# Reshaping a minibinder against a DUF3168 protein

The surface this binder covers spans one face of a helix, the loops nearby and a stretch of strand, with exposed aromatic side chains and positive charges along its borders. It belongs to a DUF3168 domain-containing protein from Lactobacillaceae.

Target sequence: MRLADFYTSIKTQLTSDDIAVLFRQPTTNDTLPLVQVGVHTDSDASTKFGSELNEVEQQIDVWAENVSVIEFEEYVRQVKLSLSKCVRWDSLTVQTMIDESIGRDLRRALFLMTITI

Starting binder, a 63-residue minibinder: SDDEIDEAFEKLFEFMQNGPSPYKSKEELTKLLQEVGAKMEGNPDLQEIYGEMRFQALERFDN

Predicted complex (target, then binder):
Amino acid sequence: MRLADFYTSIKTQLTSDDIAVLFRQPTTNDTLPLVQVGVHTDSDASTKFGSELNEVEQQIDVWAENVSVIEFEEYVRQVKLSLSKCVRWDSLTVQTMIDESIGRDLRRALFLMTITI
Amino acid sequence: SDDEIDEAFEKLFEFMQNGPSPYKSKEELTKLLQEVGAKMEGNPDLQEIYGEMRFQALERFDN
Repeated sequence: MRLADFYTSIKTQLTSDDIAVLFRQPTTNDTLPLVQVGVHTDSDASTKFGSELNEVEQQIDVWAENVSVIEFEEYVRQVKLSLSKCVRWDSLTVQTMIDESIGRDLRRALFLMTITI
Repeated sequence: SDDEIDEAFEKLFEFMQNGPSPYKSKEELTKLLQEVGAKMEGNPDLQEIYGEMRFQALERFDN
């Protein structure tokens, strides 16, 4: 899977599921909840049979207002379900937290996804 | 080509990571990103994705 196809698939799938997605850092003017597709890192995972494989670690953040934990966890589940329709990841870890950096409490779910492309 | 597009995303991500900028000026980065953006003609979803990433990368020079 090419990197451009990977990002286009995410945009298309999340949008089709009515999940707002940005490929930039959100501002105070952006409406929550939303999904932020952030930075990634590459490594070469080529096999001895000559296959060219790259392992990508992609950070994805889910941002929401300080709604109930149950309401936020349901939204996070919906985002994960939507991503599972277009991405077959090698691993995914999700860590939820409260972020206070913009002067009010926001809910954040940090997805660390690894894929091979 | 698709390889050039993938390379453009890699350059943007390299720059957006916290570290020394490989670019001498905002104008240099703007020119490079415009050249690569022109190669995405006919793919509006990709143009929008790239445009958002370009905007974020250029803000580093403003801060």

The target's helix presents Leu3, Ala4, Tyr7, Thr8 and Lys11. Arg2 sits just before it, a loop supplies Phe23, Arg24 and Gln25, and a strand carries His40 and Asp42. The binder meets them mainly with its first and third helices.

All structures here are computed, and every effect comes from a model's rating of the interface, not from a measurement. Each candidate makes swaps in the current lead, initially the starting binder, and is compared with it.

## Candidate 1

Q: What happens with Phe9 to Leu and Glu52 to Gln?

A: The modelled interface holds level, so the lead stays. In the binder's first helix, Phe9 rests against the target's Leu3, Ala4 and Tyr7, while the smaller Leu reaches only Ala4. In the third helix, Gln52 keeps Glu's hydrogen bond to the target's Phe23 backbone and its packing against Phe23 and Arg24, and adds Leu22. An amide can evidently stand in for the acid here.

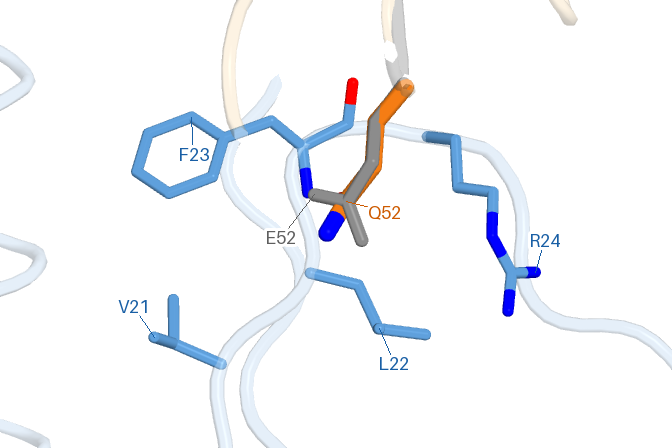
Glu52 to Gln beside target Leu22, Phe23 and Arg24, with the old side chain gray, the new one orange and target residues blue. The close-ups each come from a single predicted structure, whose polar contacts are dashed; some don't hold up in repeat predictions, and the text doesn't count them.

## Candidate 2

Q: How do Glu10 to Gln and Ile49 to Ala fare?

A: They bring a predicted loss, and the binder can no longer be placed reliably. Glu10 hydrogen-bonds to the target's His40 but lies near the like-charged Asp42, so neutralizing it is chemically reasonable. Ile49, however, nestles among target Tyr7, Lys11 and Phe23, and Ala probably leaves a hollow there.

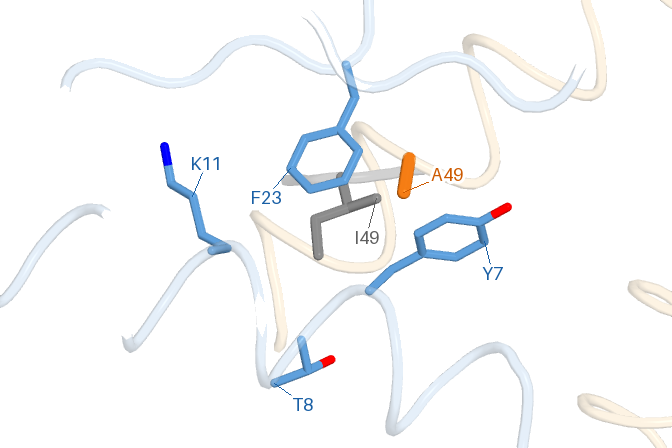
Ile49 to Ala with target Tyr7, Thr8, Lys11 and Phe23.

## Candidate 3

Q: What about Asp6 to Arg with Glu52 to Ile?

A: The modelled interface deteriorates, and the docking becomes uncertain. Asp6 forms a salt bridge with the target's Arg2 and hydrogen-bonds to the backbone of Leu3 and Ala4. The start of a helix generally welcomes negative charge, which Arg reverses. Ile52, meanwhile, has no polar group to offer the Phe23 backbone.

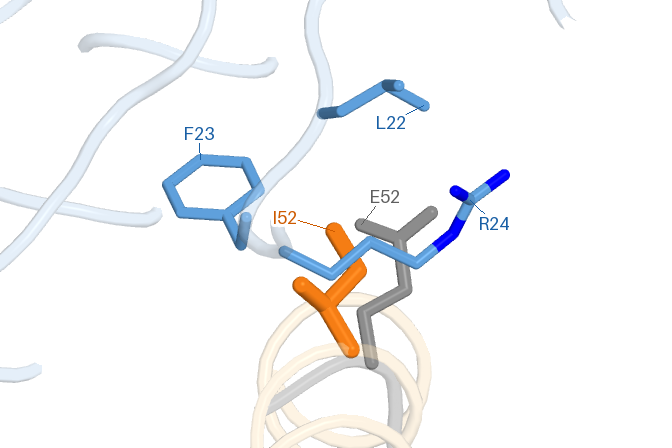
Glu52 to Ile, laid onto the earlier design's pose, near target Leu22, Phe23 and Arg24.

## Candidate 4

Q: What comes of Leu46 to Phe and Phe55 to Trp, both in the third helix?

A: A loss is predicted, with no dependable binding arrangement. Leu46 sits against the target's Ala4, where a rigid ring may be hard to accommodate. Phe55 only grazes target Arg24, so it has little contact to lose.

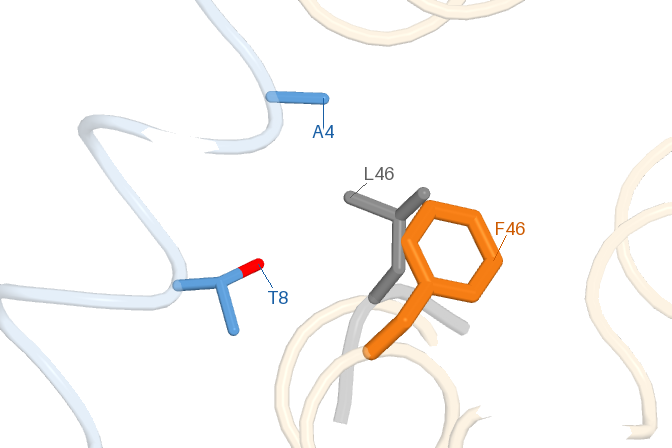
Leu46 to Phe beside target Ala4 and Thr8.

## Candidate 5

Q: Where do Glu10 to Tyr and Leu46 to Asp take the design?

A: To a predicted loss, and the model cannot settle on a complex. Tyr10 puts a bulky ring where Glu touches the target's Leu3 and bonds to His40. Asp46 replaces a nonpolar contact with target Ala4 by a charge that would be costly to bury. Either could be responsible.

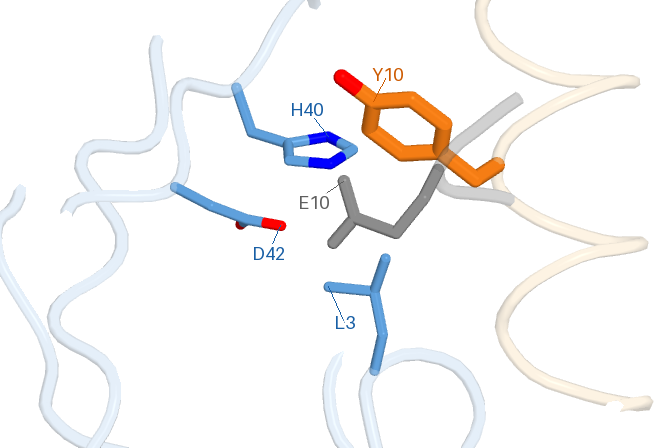
Glu10 to Tyr near target Leu3, His40 and Asp42.

## Candidate 6

Q: How does the binder take Asp6 to Trp and Glu52 to Val?

A: Its modelled interface deteriorates, leaving its position in doubt. Both swaps trade an acid for a hydrophobic group. Trp6 cannot pair with the charge of target Arg2, and Val52 cannot hydrogen-bond through its side chain to the Phe23 backbone. Extra greasy surface seems a poor substitute for these polar links.

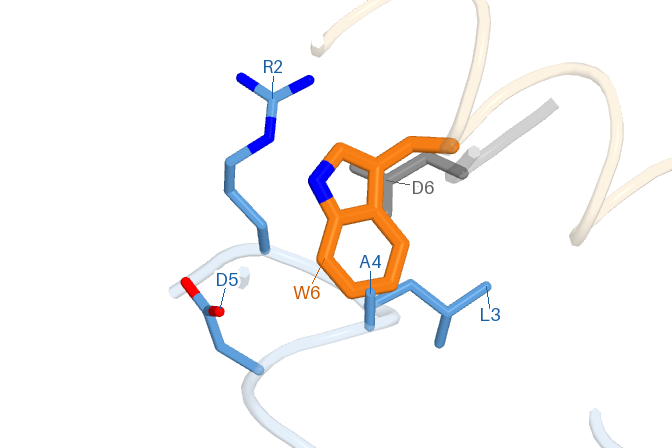
Asp6 to Trp, overlaid on the earlier design's pose, with target Arg2, Leu3 and Ala4.

## Candidate 7

Q: What is the effect of Asp2 to Tyr plus Phe55 to Trp?

A: The prediction is essentially unchanged, and neither swap is kept. Near the binder's N-terminus, Tyr2 retains Asp's contact with target Arg2 and also reaches Ala4. Trp55 leans more fully on target Arg24 than Phe does. Both peripheral sites appear to have room for large rings, which makes Phe46 the likelier trouble in candidate 4.

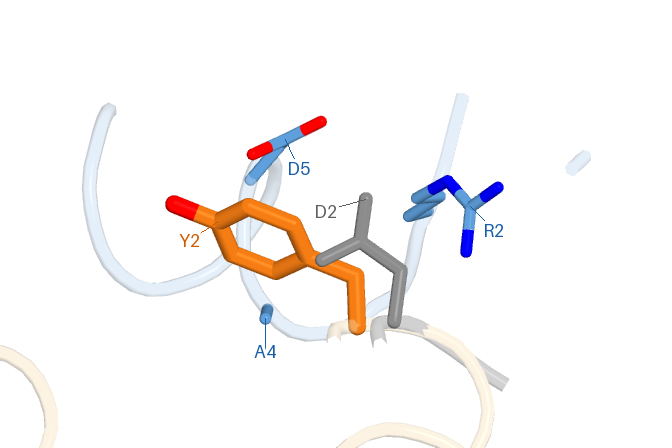
Asp2 to Tyr alongside target Arg2, Ala4 and Asp5.

## Candidate 8

Q: What follows from Ile49 to Tyr and Met53 to Trp?

A: A predicted loss, without a trustworthy pose. These binder residues lie one helical turn apart, and both press against the target's Tyr7 and Phe23. Enlarging them together probably crowds a spot that already holds two rings.

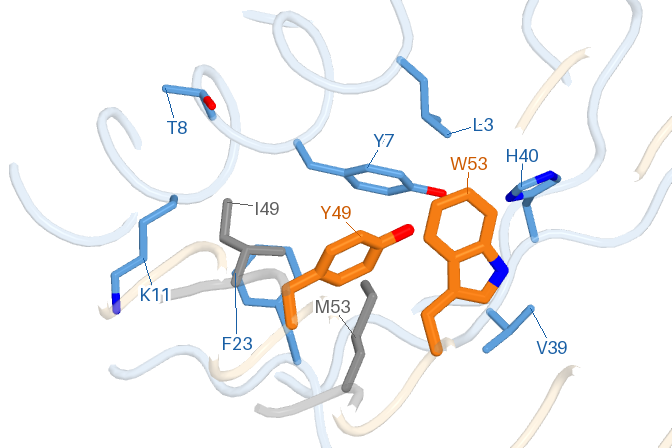
Ile49 to Tyr and Met53 to Trp among target Tyr7, Thr8, Lys11 and Phe23.

## Candidate 9

Q: How do Phe9 to Val and Glu48 to Tyr turn out?

A: The modelled interface deteriorates, and no clear placement emerges. Val9 may be too short to cover the target's Leu3, Ala4 and Tyr7 as Phe does, and it is less comfortable in a helix. Tyr48 gives up the charge behind Glu's salt bridge to target Lys11.

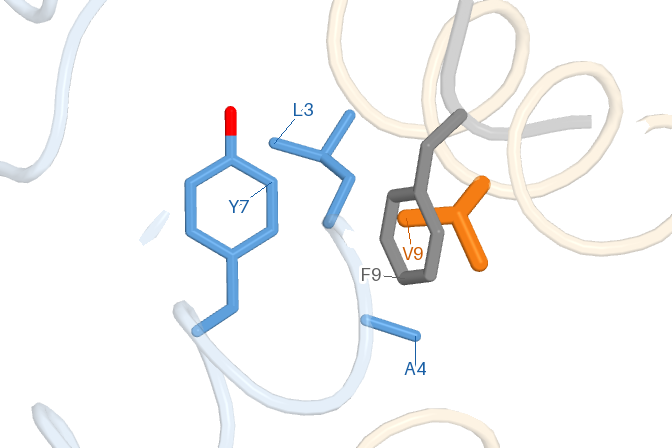
Phe9 to Val facing target Leu3, Ala4 and Tyr7.

## Candidate 10

Q: What does Phe9 to Leu do together with Asp45 to Val?

A: The predicted gain is large, and this becomes the current lead. Leu9 covers the target's Leu3 and Ala4 but lets go of Tyr7, as does binder Met53. Asp45 touches only target Lys11, whereas Val45 also meets Thr8, whose methyl group suits a nonpolar neighbour. Binder Leu46 and Ile49 now reach Thr8 too, and Glu52 gains a salt bridge to Lys11.

The third helix seems to seat more snugly. Leu9 also appears in the neutral candidate 1, which hints at Val45, but neither swap is tested alone.

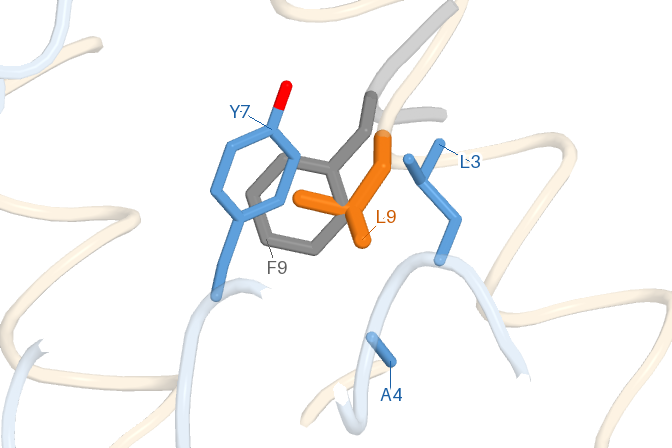
Phe9 to Leu against target Leu3, Ala4 and Tyr7.

## Candidate 11

Q: How does this lead respond to Asp3 to Asn and Glu52 to Val?

A: With a large predicted loss and an unresolved docking position. Binder Asp3 forms a salt bridge with target Arg2, which neutral Asn cannot. Val52 forfeits both the Lys11 salt bridge and the Phe23 backbone bond, so opposite ends of the interface lose polar anchors at once.

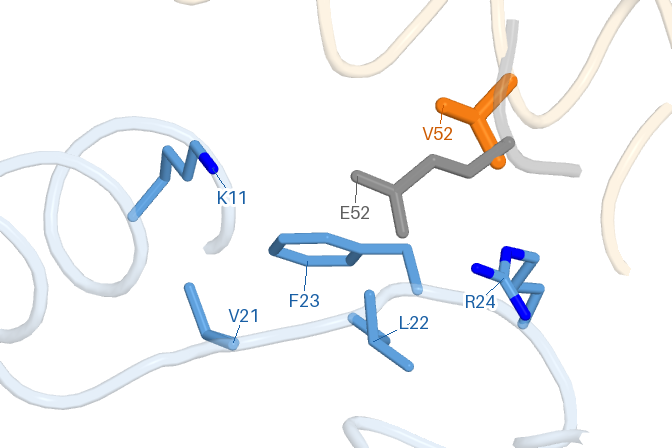
Glu52 to Val near target Lys11, Leu22, Phe23 and Arg24.

## Candidate 12

Q: What if Val45 to Leu is combined with Ile49 to Leu?

A: The modelled interface deteriorates sharply, and the pose is no longer credible. Val45 and Ile49 both fit against the target's Thr8 and Lys11, with Ile49 extending to Tyr7 and Phe23. Leu is hydrophobic too but branches farther from the backbone, so shape probably matters at one or both sites.

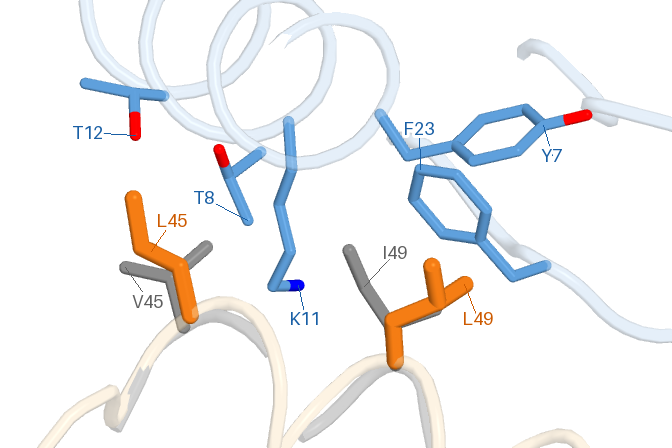
Val45 to Leu and Ile49 to Leu, laid onto the earlier design's pose, with target Tyr7, Thr8, Lys11 and Phe23.

## Candidate 13

Q: What results from Asp6 to Glu and Glu52 to Tyr?

A: A large loss is predicted, and the model is unsure where the binder sits. Glu6 keeps the charge, but its extra carbon may spoil the geometry that lets Asp engage both target Arg2 and the Ala4 backbone. Tyr52 removes the charge paired with Lys11 and adds bulk beside the Phe23 loop.

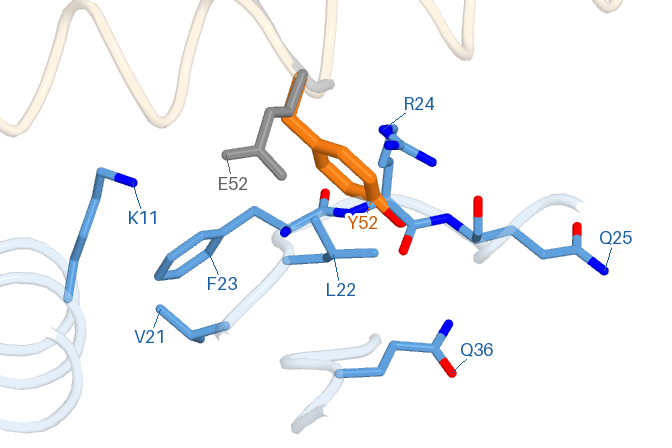
Glu52 to Tyr, superimposed on the earlier design's pose, with target Lys11, Phe23, Arg24 and Gln25.

## Candidate 14

Q: What happens with Met16 to Ala and Gln17 to Ala, where the first helix ends?

A: The modelled interface improves, and both swaps join the current lead. Met16 only brushes the target's Phe23, Gln17 by now makes no persistent contact, and neither Ala engages the target steadily. Binder Glu52 even loses its touch on Leu22. The contacts do not explain this gain.

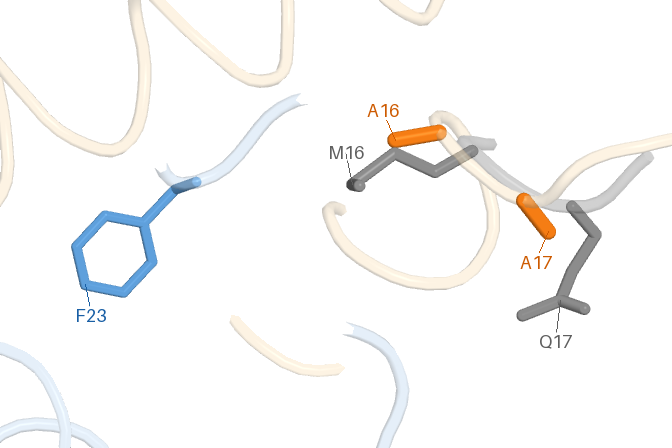
Met16 to Ala and Gln17 to Ala, shown with target Phe23.

## Candidate 15

Q: How do Leu46 to Tyr and Gln56 to Phe compare?

A: They give a large predicted loss, with no convincing complex. Leu46 lies against the target's Ala4 and Thr8, and Tyr may crowd that helix face, as suspected for Phe. Gln56 rests on target Arg24 and hydrogen-bonds to the Gln25 backbone, a bond Phe's ring cannot make.

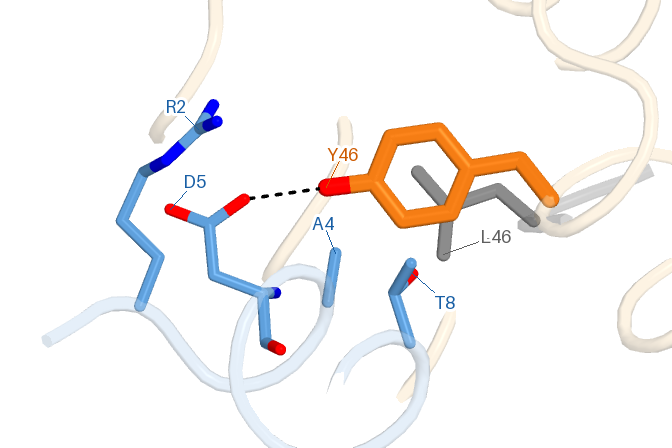
Leu46 to Tyr beside target Ala4, Asp5 and Thr8.

## Candidate 16

Q: What does pairing Asp6 to Arg with Glu52 to Asp do?

A: The modelled interface deteriorates steeply. Arg6 holds none of Asp's contacts with the target's Arg2, Leu3 and Ala4. Nearby, binder Asp2 and Asp3 lose their polar links to Arg2, and Leu9 slips off Leu3. Asp52 keeps the Phe23 backbone bond while switching its salt bridge from Lys11 to Arg24. The losses cluster around Arg6, suggesting charge repulsion there.

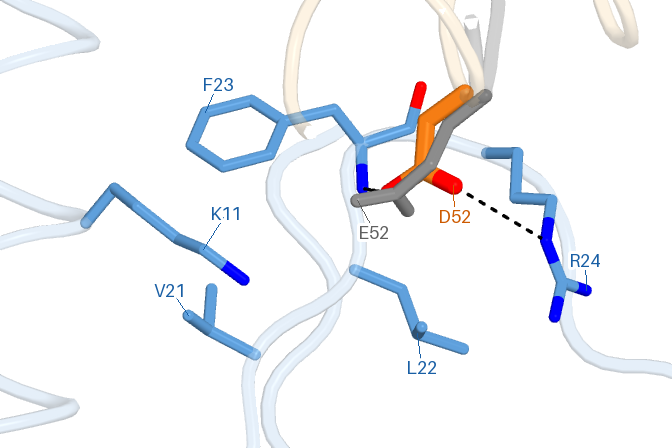
Glu52 to Asp with target Lys11, Phe23 and Arg24.

## Candidate 17

Q: And Phe13 to Ile with Glu52 to Asp?

A: This is a large predicted loss. Ile13 still touches the target's Tyr7 and His40, but lacks Phe's flat face for meeting their rings. Asp52 again pairs with Arg24 in place of Lys11. Elsewhere, binder Asp6 and Leu9 lose target Leu3, and Leu46 loses Thr8, consistent with a looser fit along the target helix.

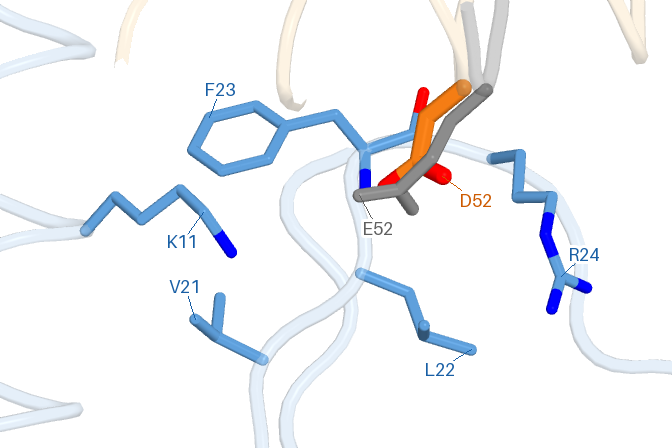
Glu52 to Asp next to target Lys11, Leu22, Phe23 and Arg24.

## Candidate 18

Q: How does Glu52 to Asp fare alongside Met53 to Leu?

A: A gain is predicted, and both swaps enter the current lead. Asp52 again trades the target's Lys11 for Arg24 and preserves the backbone bond. Leu53 covers Phe23 as Met does, with a less flexible side chain, and binder Phe55 now settles on Arg24 and Thr27. Neither swap can take sole credit, but the result suggests that Asp52's partners drive the two preceding losses.

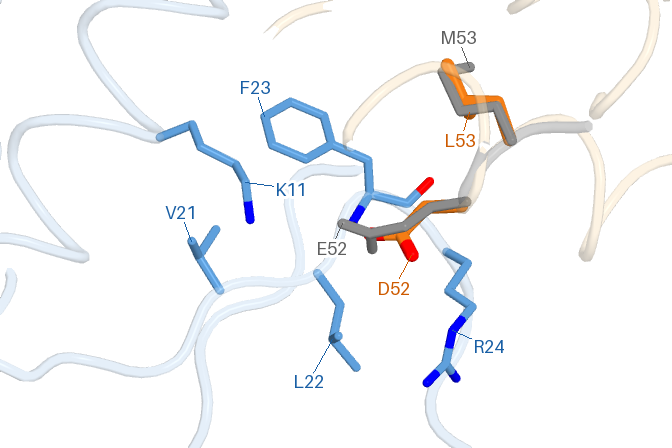
Glu52 to Asp and Met53 to Leu near target Lys11, Phe23 and Arg24.

## Candidate 19

Q: What comes of Phe13 to Ile and Phe55 to Glu?

A: The modelled interface deteriorates markedly. Glu55 forms a salt bridge with the target's Arg24 but surrenders Phe's packing on Arg24 and Thr27. Ile13 keeps its neighbours Tyr7 and His40, yet binder Asp6 loses Leu3, and Leu46 and Ile49 lose Thr8. The resemblance to candidate 17 casts suspicion on Ile13.

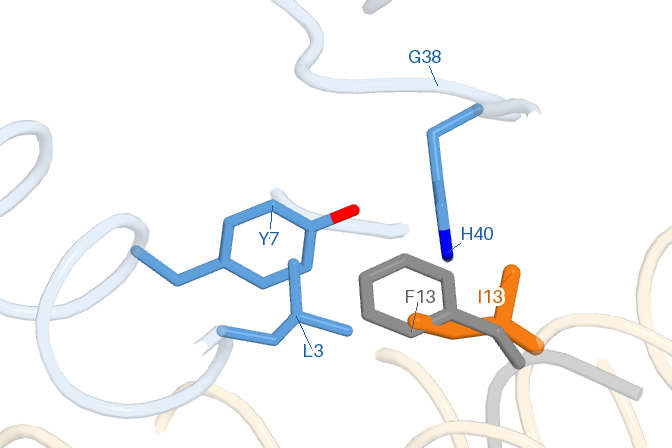
Phe13 to Ile with target Leu3, Tyr7, Gly38 and His40.

## What this target wants

Candidate 18 is the best design overall, with a confidently modelled interface and a large predicted gain over the start. It carries Leu9, Ala16, Ala17, Val45, Asp52 and Leu53.

Final binder: SDDEIDEALEKLFEFAANGPSPYKSKEELTKLLQEVGAKMEGNPVLQEIYGDLRFQALERFDN

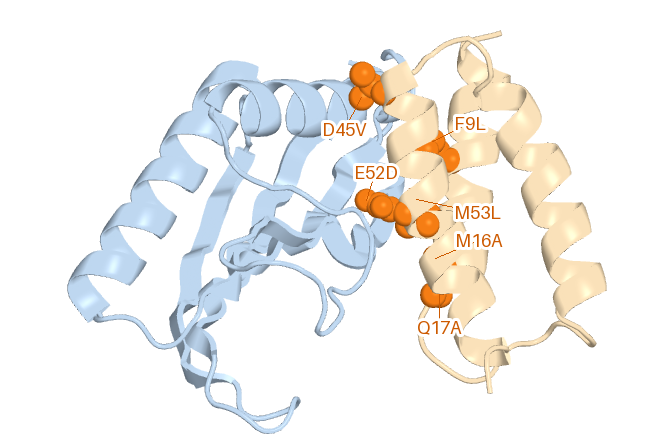
The final complex, with the target pale blue, the binder pale orange and side chains that differ from the start as orange spheres.

Because the swaps come in pairs, preferences at single positions are inferences. The predictions favor a closely fitted nonpolar centre: binder Leu9 over target Leu3, Ala4 and Tyr7, and aromatic Phe13 against Tyr7 and His40. Binder Val45, Leu46 and Ile49 gather around target Thr8, while Ile49 and Leu53 cover Phe23.

Around that centre, they favor acids facing the target's positive charges: binder Asp3 and Asp6 at Arg2, Glu48 at Lys11, and Asp52 at Arg24. Position 52 suits a compact polar side chain that can bond to the Phe23 backbone. Binder Glu10 and Gln56 add hydrogen bonds to His40 and the Gln25 backbone, Phe55 supplies a ring over Arg24 and Thr27, and Ala suffices at 16 and 17.

The predictions argue against replacing binder Asp6, putting hydrophobic residues at 52, forcing rings into 46, 49 or 53, or trading Phe13 for Ile. Even Leu at both 45 and 49 brings a large predicted loss, so the centre appears to need the matching shape as well as nonpolar chemistry.